Substitutions in a nanobody modelled against UPF0102 protein B5F78_12015

Target, UPF0102 protein B5F78_12015 from Bacteroidales: MAEHNDLGKEGEDEAVRYLTEKGYCILHRNWRRGRNELDIIATKDGQLVFVEVKTRRNETYGHAEDAVNDRKIRTLVSLADSYIKKFELDLPARFDVITVIGEKPPFHIEHIENAFLPPIW

Starting nanobody, numbered sequentially like the target: QVQLVESGGGLVRPGGSLRLSCAASGSISRFLIMGWYRQAPGKQRELVARIPFTGYTDYADSVKGRFTISRDNAKNAVYLQMNSLKPEDTAVYYCNAKSRRNLLQQYWGQGTQVTVSS

Modelled complex:
Amino acid sequence: MAEHNDLGKEGEDEAVRYLTEKGYCILHRNWRRGRNELDIIATKDGQLVFVEVKTRRNETYGHAEDAVNDRKIRTLVSLADSYIKKFELDLPARFDVITVIGEKPPFHIEHIENAFLPPIW
Amino acid sequence: QVQLVESGGGLVRPGGSLRLSCAASGSISRFLIMGWYRQAPGKQRELVARIPFTGYTDYADSVKGRFTISRDNAKNAVYLQMNSLKPEDTAVYYCNAKSRRNLLQQYWGQGTQVTVSS
Repeated sequence: MAEHNDLGKEGEDEAVRYLTEKGYCILHRNWRRGRNELDIIATKDGQLVFVEVKTRRNETYGHAEDAVNDRKIRTLVSLADSYIKKFELDLPARFDVITVIGEKPPFHIEHIENAFLPPIW
Repeated sequence: QVQLVESGGGLVRPGGSLRLSCAASGSISRFLIMGWYRQAPGKQRELVARIPFTGYTDYADSVKGRFTISRDNAKNAVYLQMNSLKPEDTAVYYCNAKSRRNLLQQYWGQGTQVTVSS
């Protein structure tokens, strides 16, 4: 239980370090509405970037839950829309996925920009 | 139209402190990100510190622990407290602000000189 929380937190911290090093400006982390959350919200090159972070130790522990399915996409888009409205943002938005792989530093990062599009964009 | 006006620059001895201020005048917008950049002679302009409206600050490695950025959203103002100043901090410091509403619109001040010298 605590070990799983620690790995997820380490992965998210690593994603933030990676994004900051690449010039992203972090606006929020773990922004919640109800039971759902946006992992990282940032800006880059005039875009609002919503980042979903996946963490994997190795193949034994990183199973099918790494995928961002249609239900998850709808949830993230709904949360992003709420964020944009709440903070009165008028910026083009994109959704990225970062996968952090490893048990300890150095971690491997896979960053997929524009990993999915909103259904009605 | 938005104009950014910096103040607080000057000459200070090594180890000293300065506080830079920047306020927006003209039409008031709620800015997404405000920050400070600097440019020393013969060098490119570089980020010093930035602060989005959410308060998540970002600093250049060279100033971490010595400089503190803050903002007053009601006044559309941003501040840079500079402590433990070093000769390599000598530069023109520029205020920058980026709009929430016009993605391509950012604003620059005219700059304020900071000189750290014996």

All structures and binding outcomes below were computed predictions, and none was measured experimentally.

1. The CDR3 substitutions R100K and L103D were together predicted to boost binding over the starting nanobody. Lys100 did what the arginine had done, hydrogen bonding to the backbone of target Phe87, resting against Leu89 and pairing its own backbone with that of Asp90. Binder Leu103 had contacted target Gly46 and Leu91, whereas Asp103 lay against Pro92. Binder Leu104 took over the vacated site and also reached target Thr43. Neither substitution could be credited alone, and both were carried into the running best.

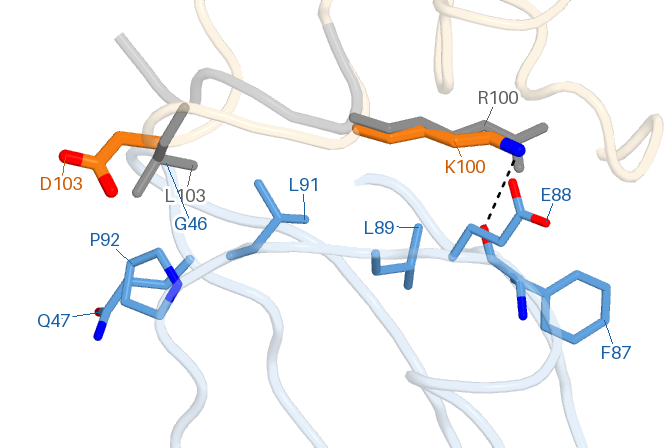
R100K and L103D near target Gly46, Phe87, Leu89, Leu91 and Pro92, with old side chains gray, new ones orange and target residues blue. Here and below, any dashes link polar atoms that lie close in one sampled model; the text goes by what most predictions agree on, which may be fewer bonds.

2. With K100Y, the design ranked worse than the running best. Tyr100 kept the contact with target Leu89 and the backbone pairing with Asp90, but lost the hydrogen bond to the Phe87 backbone. A flexible, positively charged side chain probably reached that carbonyl more easily than a rigid ring. A salt bridge gained between binder Arg30 and target Glu88 did not make up the difference.

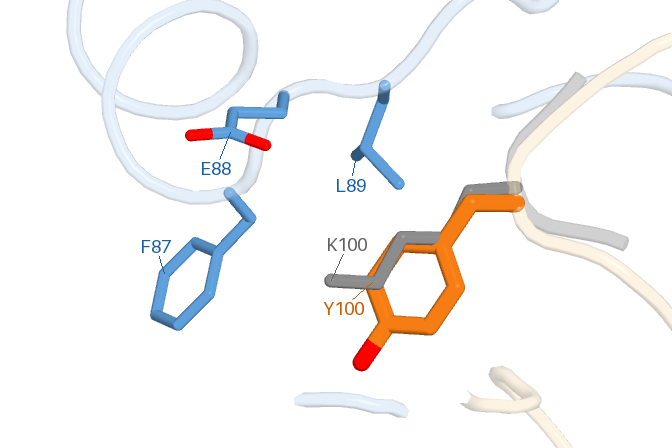
K100Y beside target Phe87, Glu88 and Leu89.

3. P52F, in CDR2, was predicted to diminish binding sharply. Pro52 had sat against Leu27 on a target strand, and with phenylalanine there the nanobody could not be placed reliably. The larger ring may have crowded the strand, or the loop may have needed proline's rigidity.

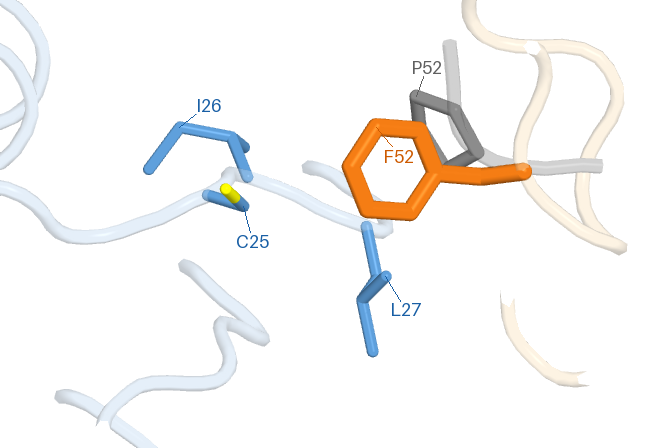
P52F beside target Cys25, Ile26 and Leu27.

4. A design combining I33L in CDR1 with R101S in CDR3 underperformed in silico. Leu33 touched target Cys25 as isoleucine had, but Ser101 only grazed Asp90, against which the arginine had rested, and Leu91. Binder Arg50 also lost its hydrogen bond to the target Tyr24 backbone, and binder Asp103 and Leu104 left Pro92 and Thr43, respectively. Removing a long, basic side chain from beside an acidic residue was a plausible cause, although this design did not separate the substitutions.

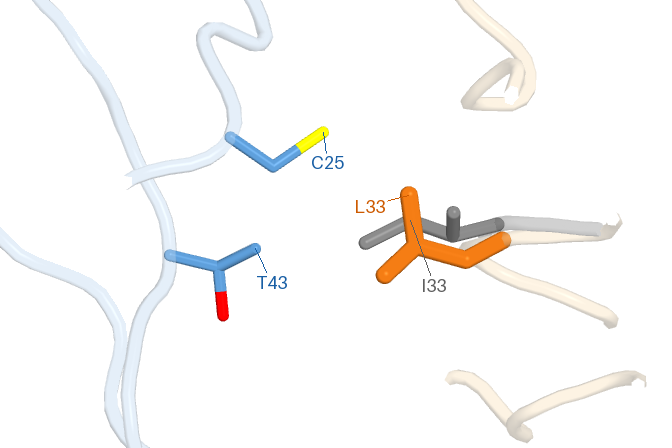
I33L beside target Cys25 and Thr43.

5. Y56S in CDR2, paired with R101E, was predicted to bind far worse. Tyr56 had brushed target Ile26, Leu27 and Arg29, while serine made no lasting contact. Glu101 still lay against target Asp90, now bringing two negative charges together, and the nanobody shifted on the target. Repulsion was a likely contributor, though the serine may have shared the cost.

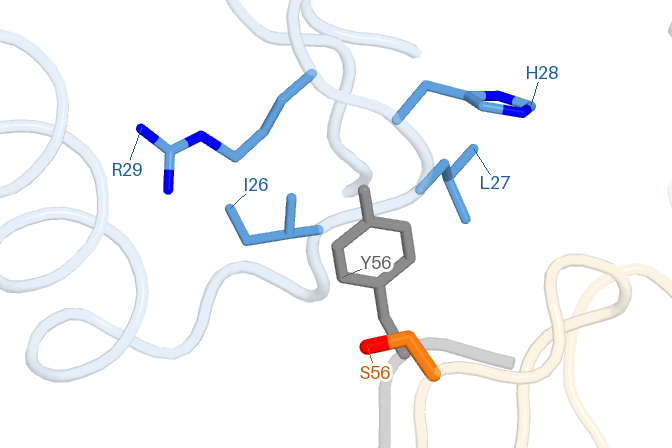
Y56S near target Ile26, Leu27, His28 and Arg29.

6. R50Y, in CDR2, left predicted binding about the same. Tyr50 stayed against target Cys25 and exchanged the arginine's hydrogen bond to the Tyr24 backbone for one to the Ile26 backbone, while binder Thr54 lost its side-chain contact with target Leu27. Position 50 appeared to need a long hydrogen-bonding side chain more than a positive charge. The running best kept arginine.

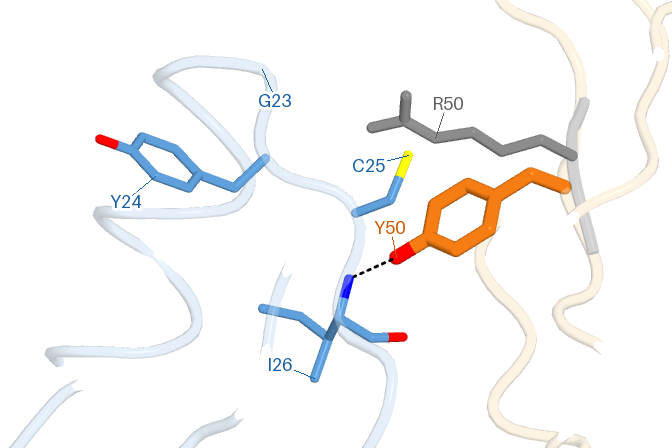
R50Y beside target Gly23, Tyr24, Cys25 and Ile26.

7. The CDR2 pair T54I and D58S ranked far worse. Thr54 had hydrogen bonded to the backbone of target Leu27 while touching Leu27 and His28. Isoleucine, which has no hydroxyl, lay against His28 and Phe87 without that bond. Ser58 gave up only a faint contact with target Thr20, and binder Leu32 gained one with Leu89. The missing hydrogen bond was the more obvious explanation, but neither substitution was tested alone.

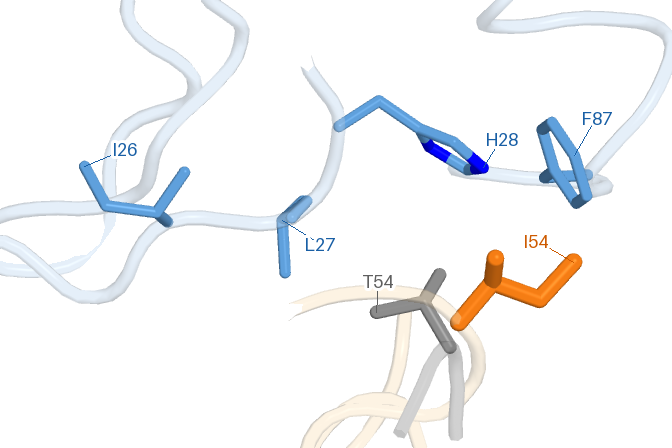
T54I beside target Ile26, Leu27, His28 and Phe87.

8. K100L was predicted to diminish binding greatly, and the model gave no dependable arrangement of the complex. Lys100 had both rested on target Leu89 and hydrogen bonded to the Phe87 backbone, and a leucine side chain can offer only the nonpolar contact. Together with K100Y, this suggested that the site favored a long chain ending in a charged hydrogen-bond donor.

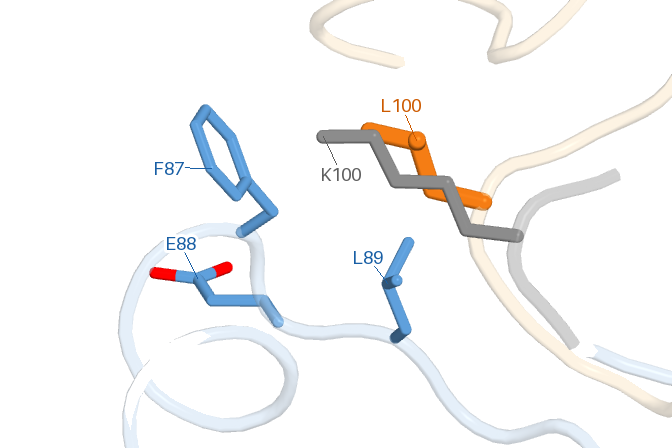
K100L with target Phe87, Glu88 and Leu89.

9. The I33V design ranked about level with the running best and was not kept. Valine, a carbon shorter than isoleucine, still reached target Cys25, so this nonpolar contact seemed to allow some variation in size. Binder Leu32 gained target Thr43, while binder Asp103 lost Pro92 and Leu104 lost Thr43 and Leu91, with little net effect.

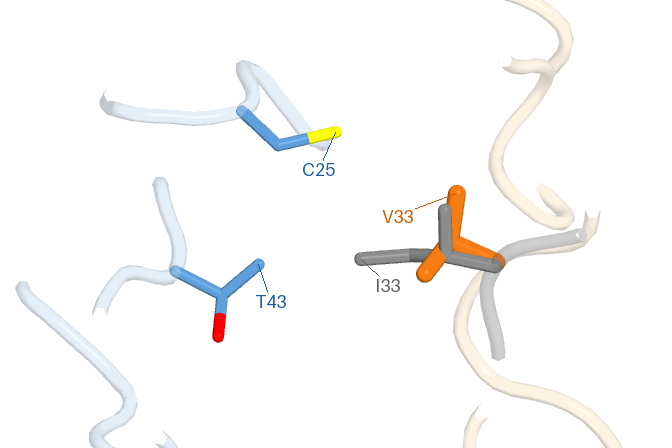
I33V beside target Cys25 and Thr43.

10. After L32K, in CDR1, the nanobody was predicted to bind far worse. Leu32 had lain against target Leu27, and with lysine no credible binding mode emerged. Placing a charge on this hydrophobic surface would probably have cost the lysine its surrounding water without offering a partner in return.

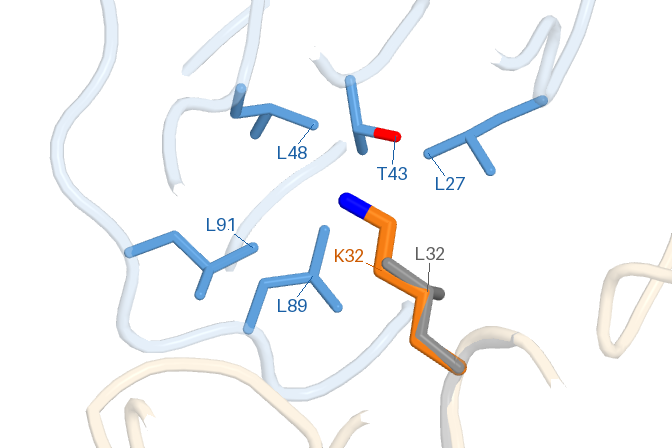
L32K, superimposed on the earlier design's pose, with target Leu27, Thr43, Leu48, Leu89 and Leu91.

11. R101G underperformed the running best in silico. Glycine only skimmed target Asp90 and Leu91, in place of the arginine's firmer contact with Asp90, and binder Asp103 came away from target Pro92. Because this substitution was made alone, it showed that the arginine contributed to the prediction, perhaps through its reach and charge, although glycine may also have loosened the loop.

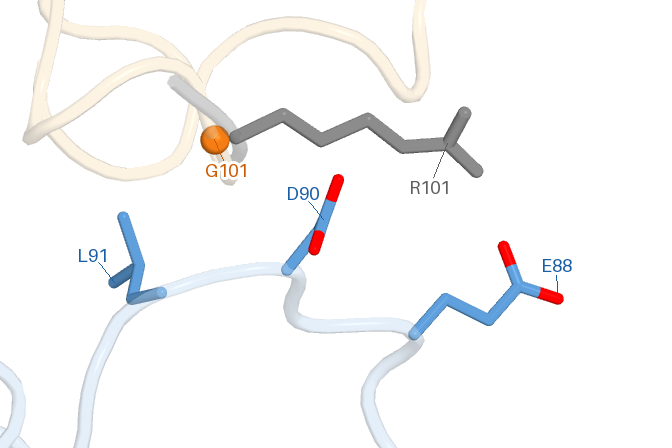
R101G near target Glu88, Asp90 and Leu91.

12. Introducing F53R and Y56V into CDR2 gave a design that ranked far worse, and its position on the target was uncertain. Phe53 had rested against Phe87 on a target helix, whereas Tyr56 had only light contact with target Ile26, Leu27 and Arg29. Replacing an aromatic pairing with a charged side chain seemed the greater disturbance, though this design alone could not establish that.

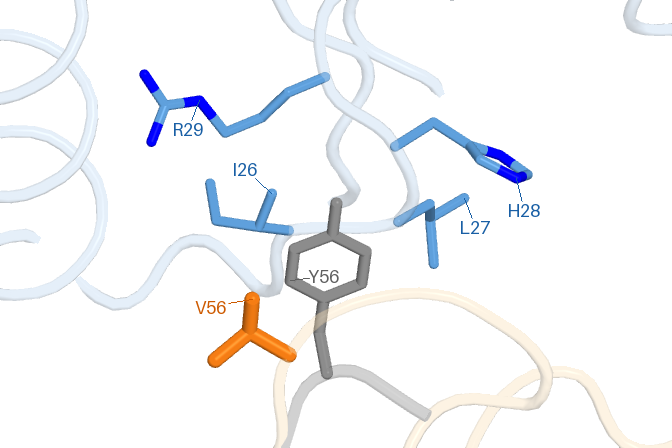
Y56V, superimposed on the earlier design's pose, with target Ile26, Leu27, His28 and Arg29.

13. K98Q, in CDR3, outperformed the running best in silico and was carried forward. Neither lysine nor glutamine made persistent contact with the target, so any effect was presumably indirect. Binder Leu32 gained target Thr43 and Leu91, and binder Phe53 gained Leu89, while binder Asp103 left Pro92 and Leu104 left Thr43 and Gly46. Removing the charge may have let the loops settle differently, but the contacts gave no clear cause.

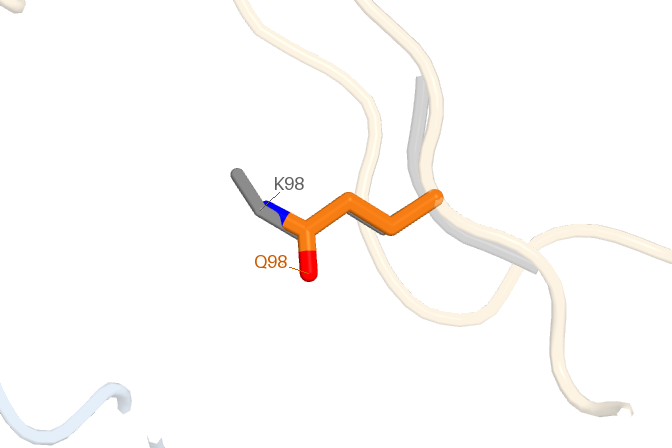
K98Q, with no target residue close enough to be drawn.

14. L32K combined with Y56R was predicted to bind far worse than the new running best, and could not be docked convincingly. Leu32 had by now been nestled among target Leu27, Thr43 and Leu91, and Tyr56 had lain against Ile26. Both substitutions brought charge to largely nonpolar sites. L32K had been similarly damaging alone, so the effect of Y56R could not be judged.

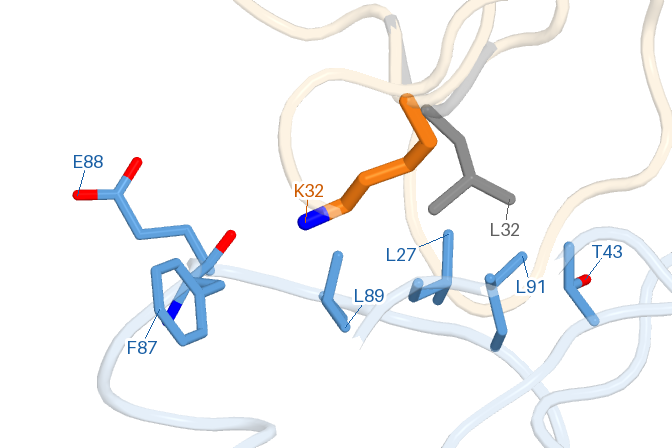
L32K, superimposed on the earlier design's pose, with target Leu27, Thr43, Phe87, Glu88, Leu89 and Leu91.

15. The CDR3 pair R101K and L104G ranked better, and both substitutions entered the running best. Arg101 had been only loosely in touch with target Asp90 and Leu91, whereas lysine settled against Asp90, keeping a positive charge beside the acid. Leu104 had no longer held any stable contact, and glycine lightly approached target Gly46 and Leu91. Binder Phe53 lost its contact with target Leu89. A better-seated lysine, a less bulky loop or both could have produced the gain.

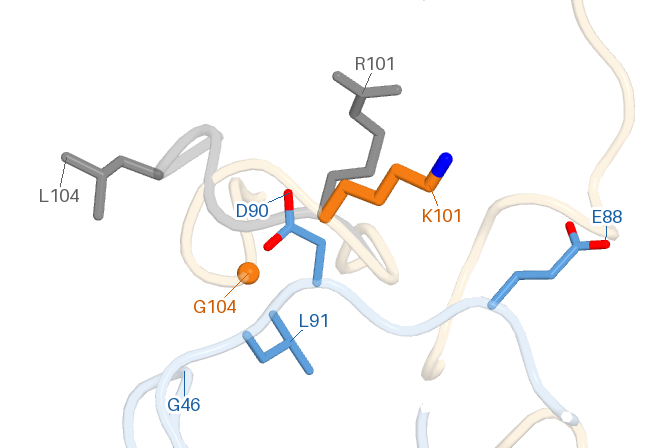
R101K and L104G near target Gly46, Glu88, Asp90 and Leu91.

16. P52M and F53K together underperformed by a wide margin in silico. Met52 preserved the proline's contacts with target Cys25 and Leu27, but Lys53 scarcely reached Phe87. Binder Leu32 lost target Leu91, and binder Arg50 lost its hydrogen bond to the Gly23 backbone, despite a new salt bridge between binder Lys100 and target Glu88. The result was consistent with a need for an aromatic ring at 53, proline at 52, or both.

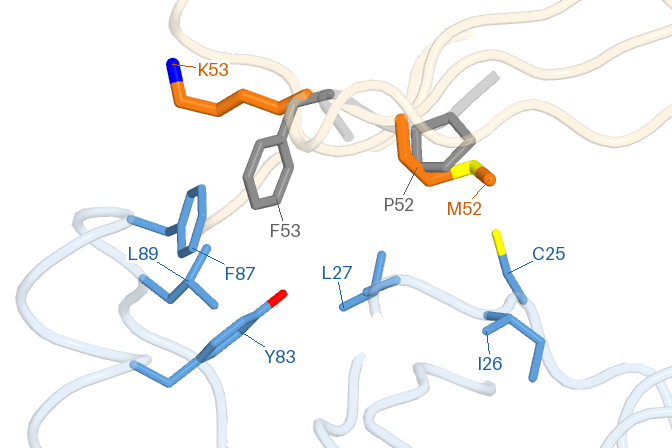
P52M and F53K beside target Cys25, Ile26, Leu27, Tyr83, Phe87 and Leu89.

17. I33W with T54R was predicted to diminish binding severely, leaving no trustworthy model of the complex. Ile33 had touched target Cys25, and Thr54 had fitted against Leu27 and His28 while hydrogen bonding to the Leu27 backbone. Both replacements were much larger, and either might have held the nanobody off the strand.

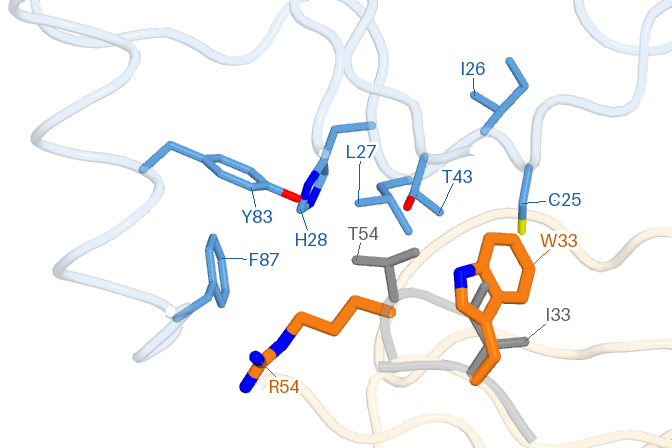
I33W and T54R, superimposed on the earlier design's pose, with target Cys25, Ile26, Leu27, His28, Thr43, Tyr83 and Phe87.

18. I33L alone made no appreciable difference to predicted binding and was not retained. Leucine, the same size as isoleucine, maintained the contact with target Cys25. This pointed to R101S as the main liability in design 4, although the surrounding sequence had since changed.

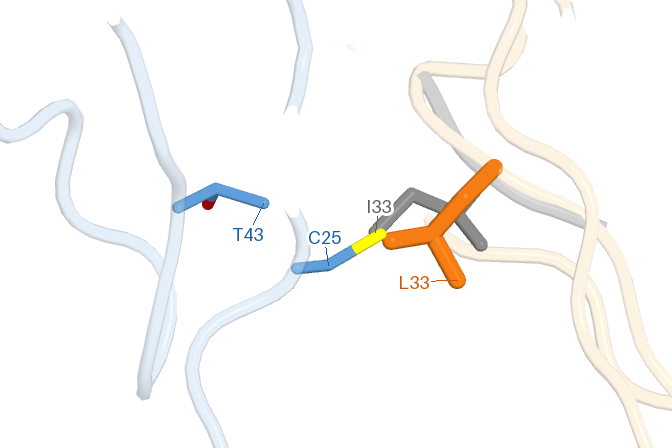
I33L with target Cys25 and Thr43.

19. I33L together with Y56V performed on a par with the running best in silico, and neither was adopted. Leu33 again met target Cys25. Val56 brushed target Ile26 and Leu27, dropping only the tyrosine's faint contact with Arg29. The ring at 56 therefore seemed dispensable, which made F53R the likelier source of the loss in design 12.

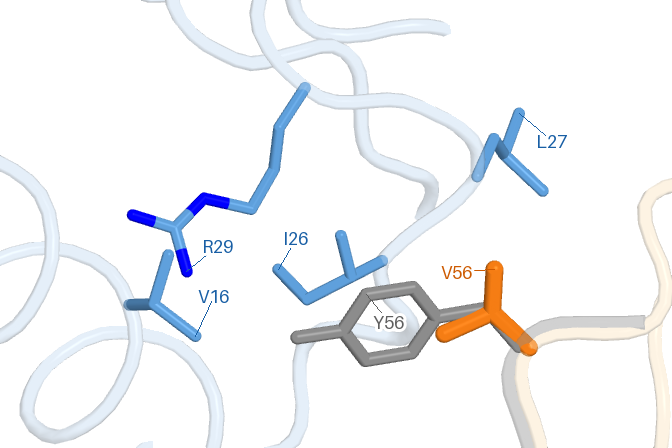
Y56V near target Val16, Ile26, Leu27 and Arg29.

The best design overall was design 15, which carried K98Q, R100K, R101K, L103D and L104G, all in CDR3. It ranked far better than the starting nanobody, and its interface was predicted with confidence.

Final sequence: QVQLVESGGGLVRPGGSLRLSCAASGSISRFLIMGWYRQAPGKQRELVARIPFTGYTDYADSVKGRFTISRDNAKNAVYLQMNSLKPEDTAVYYCNAQSKKNDGQQYWGQGTQVTVSS

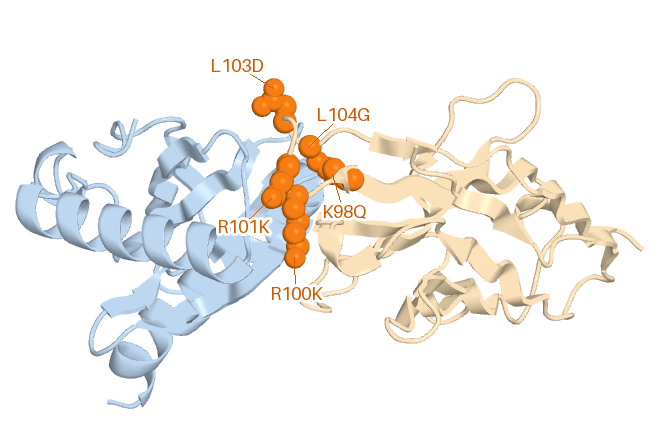
The whole final complex, with the target pale blue, the nanobody pale orange and side chains that differ from the start as orange spheres.

Along the target strand from Cys25 to His28, the predictions favored a close, largely nonpolar fit supported by hydrogen bonds to the target backbone. Binder Leu32 covered target Leu27, Thr43 and Leu91, and binder Pro52 covered Cys25 and Leu27. Binder position 33 accepted isoleucine, valine or leucine against Cys25. Position 50 accepted arginine or tyrosine as a backbone hydrogen-bonding partner, and the small, polar Thr54 bonded to the Leu27 backbone. Position 56 was peripheral and tolerated valine.

At target Phe87 and the following loop, the predictions favored the aromatic binder Phe53 and long, basic side chains at binder positions 100 and 101, against target Leu89 and Asp90. The backbone of Lys100 also paired with that of Asp90. Its hydrogen bond to Phe87 was not seen in the final design, so that bond may not fully explain the preference. Binder Asp103 lay against target Pro92, and Gln98 appeared to help indirectly.

The predictions disfavored lysine at binder position 32, phenylalanine at 52, tyrosine or leucine at 100, and glycine at 101. On evidence from paired substitutions only, they also argued against tryptophan at 33, methionine at 52, a basic residue at 53, isoleucine or arginine at 54, and serine or glutamate at 101.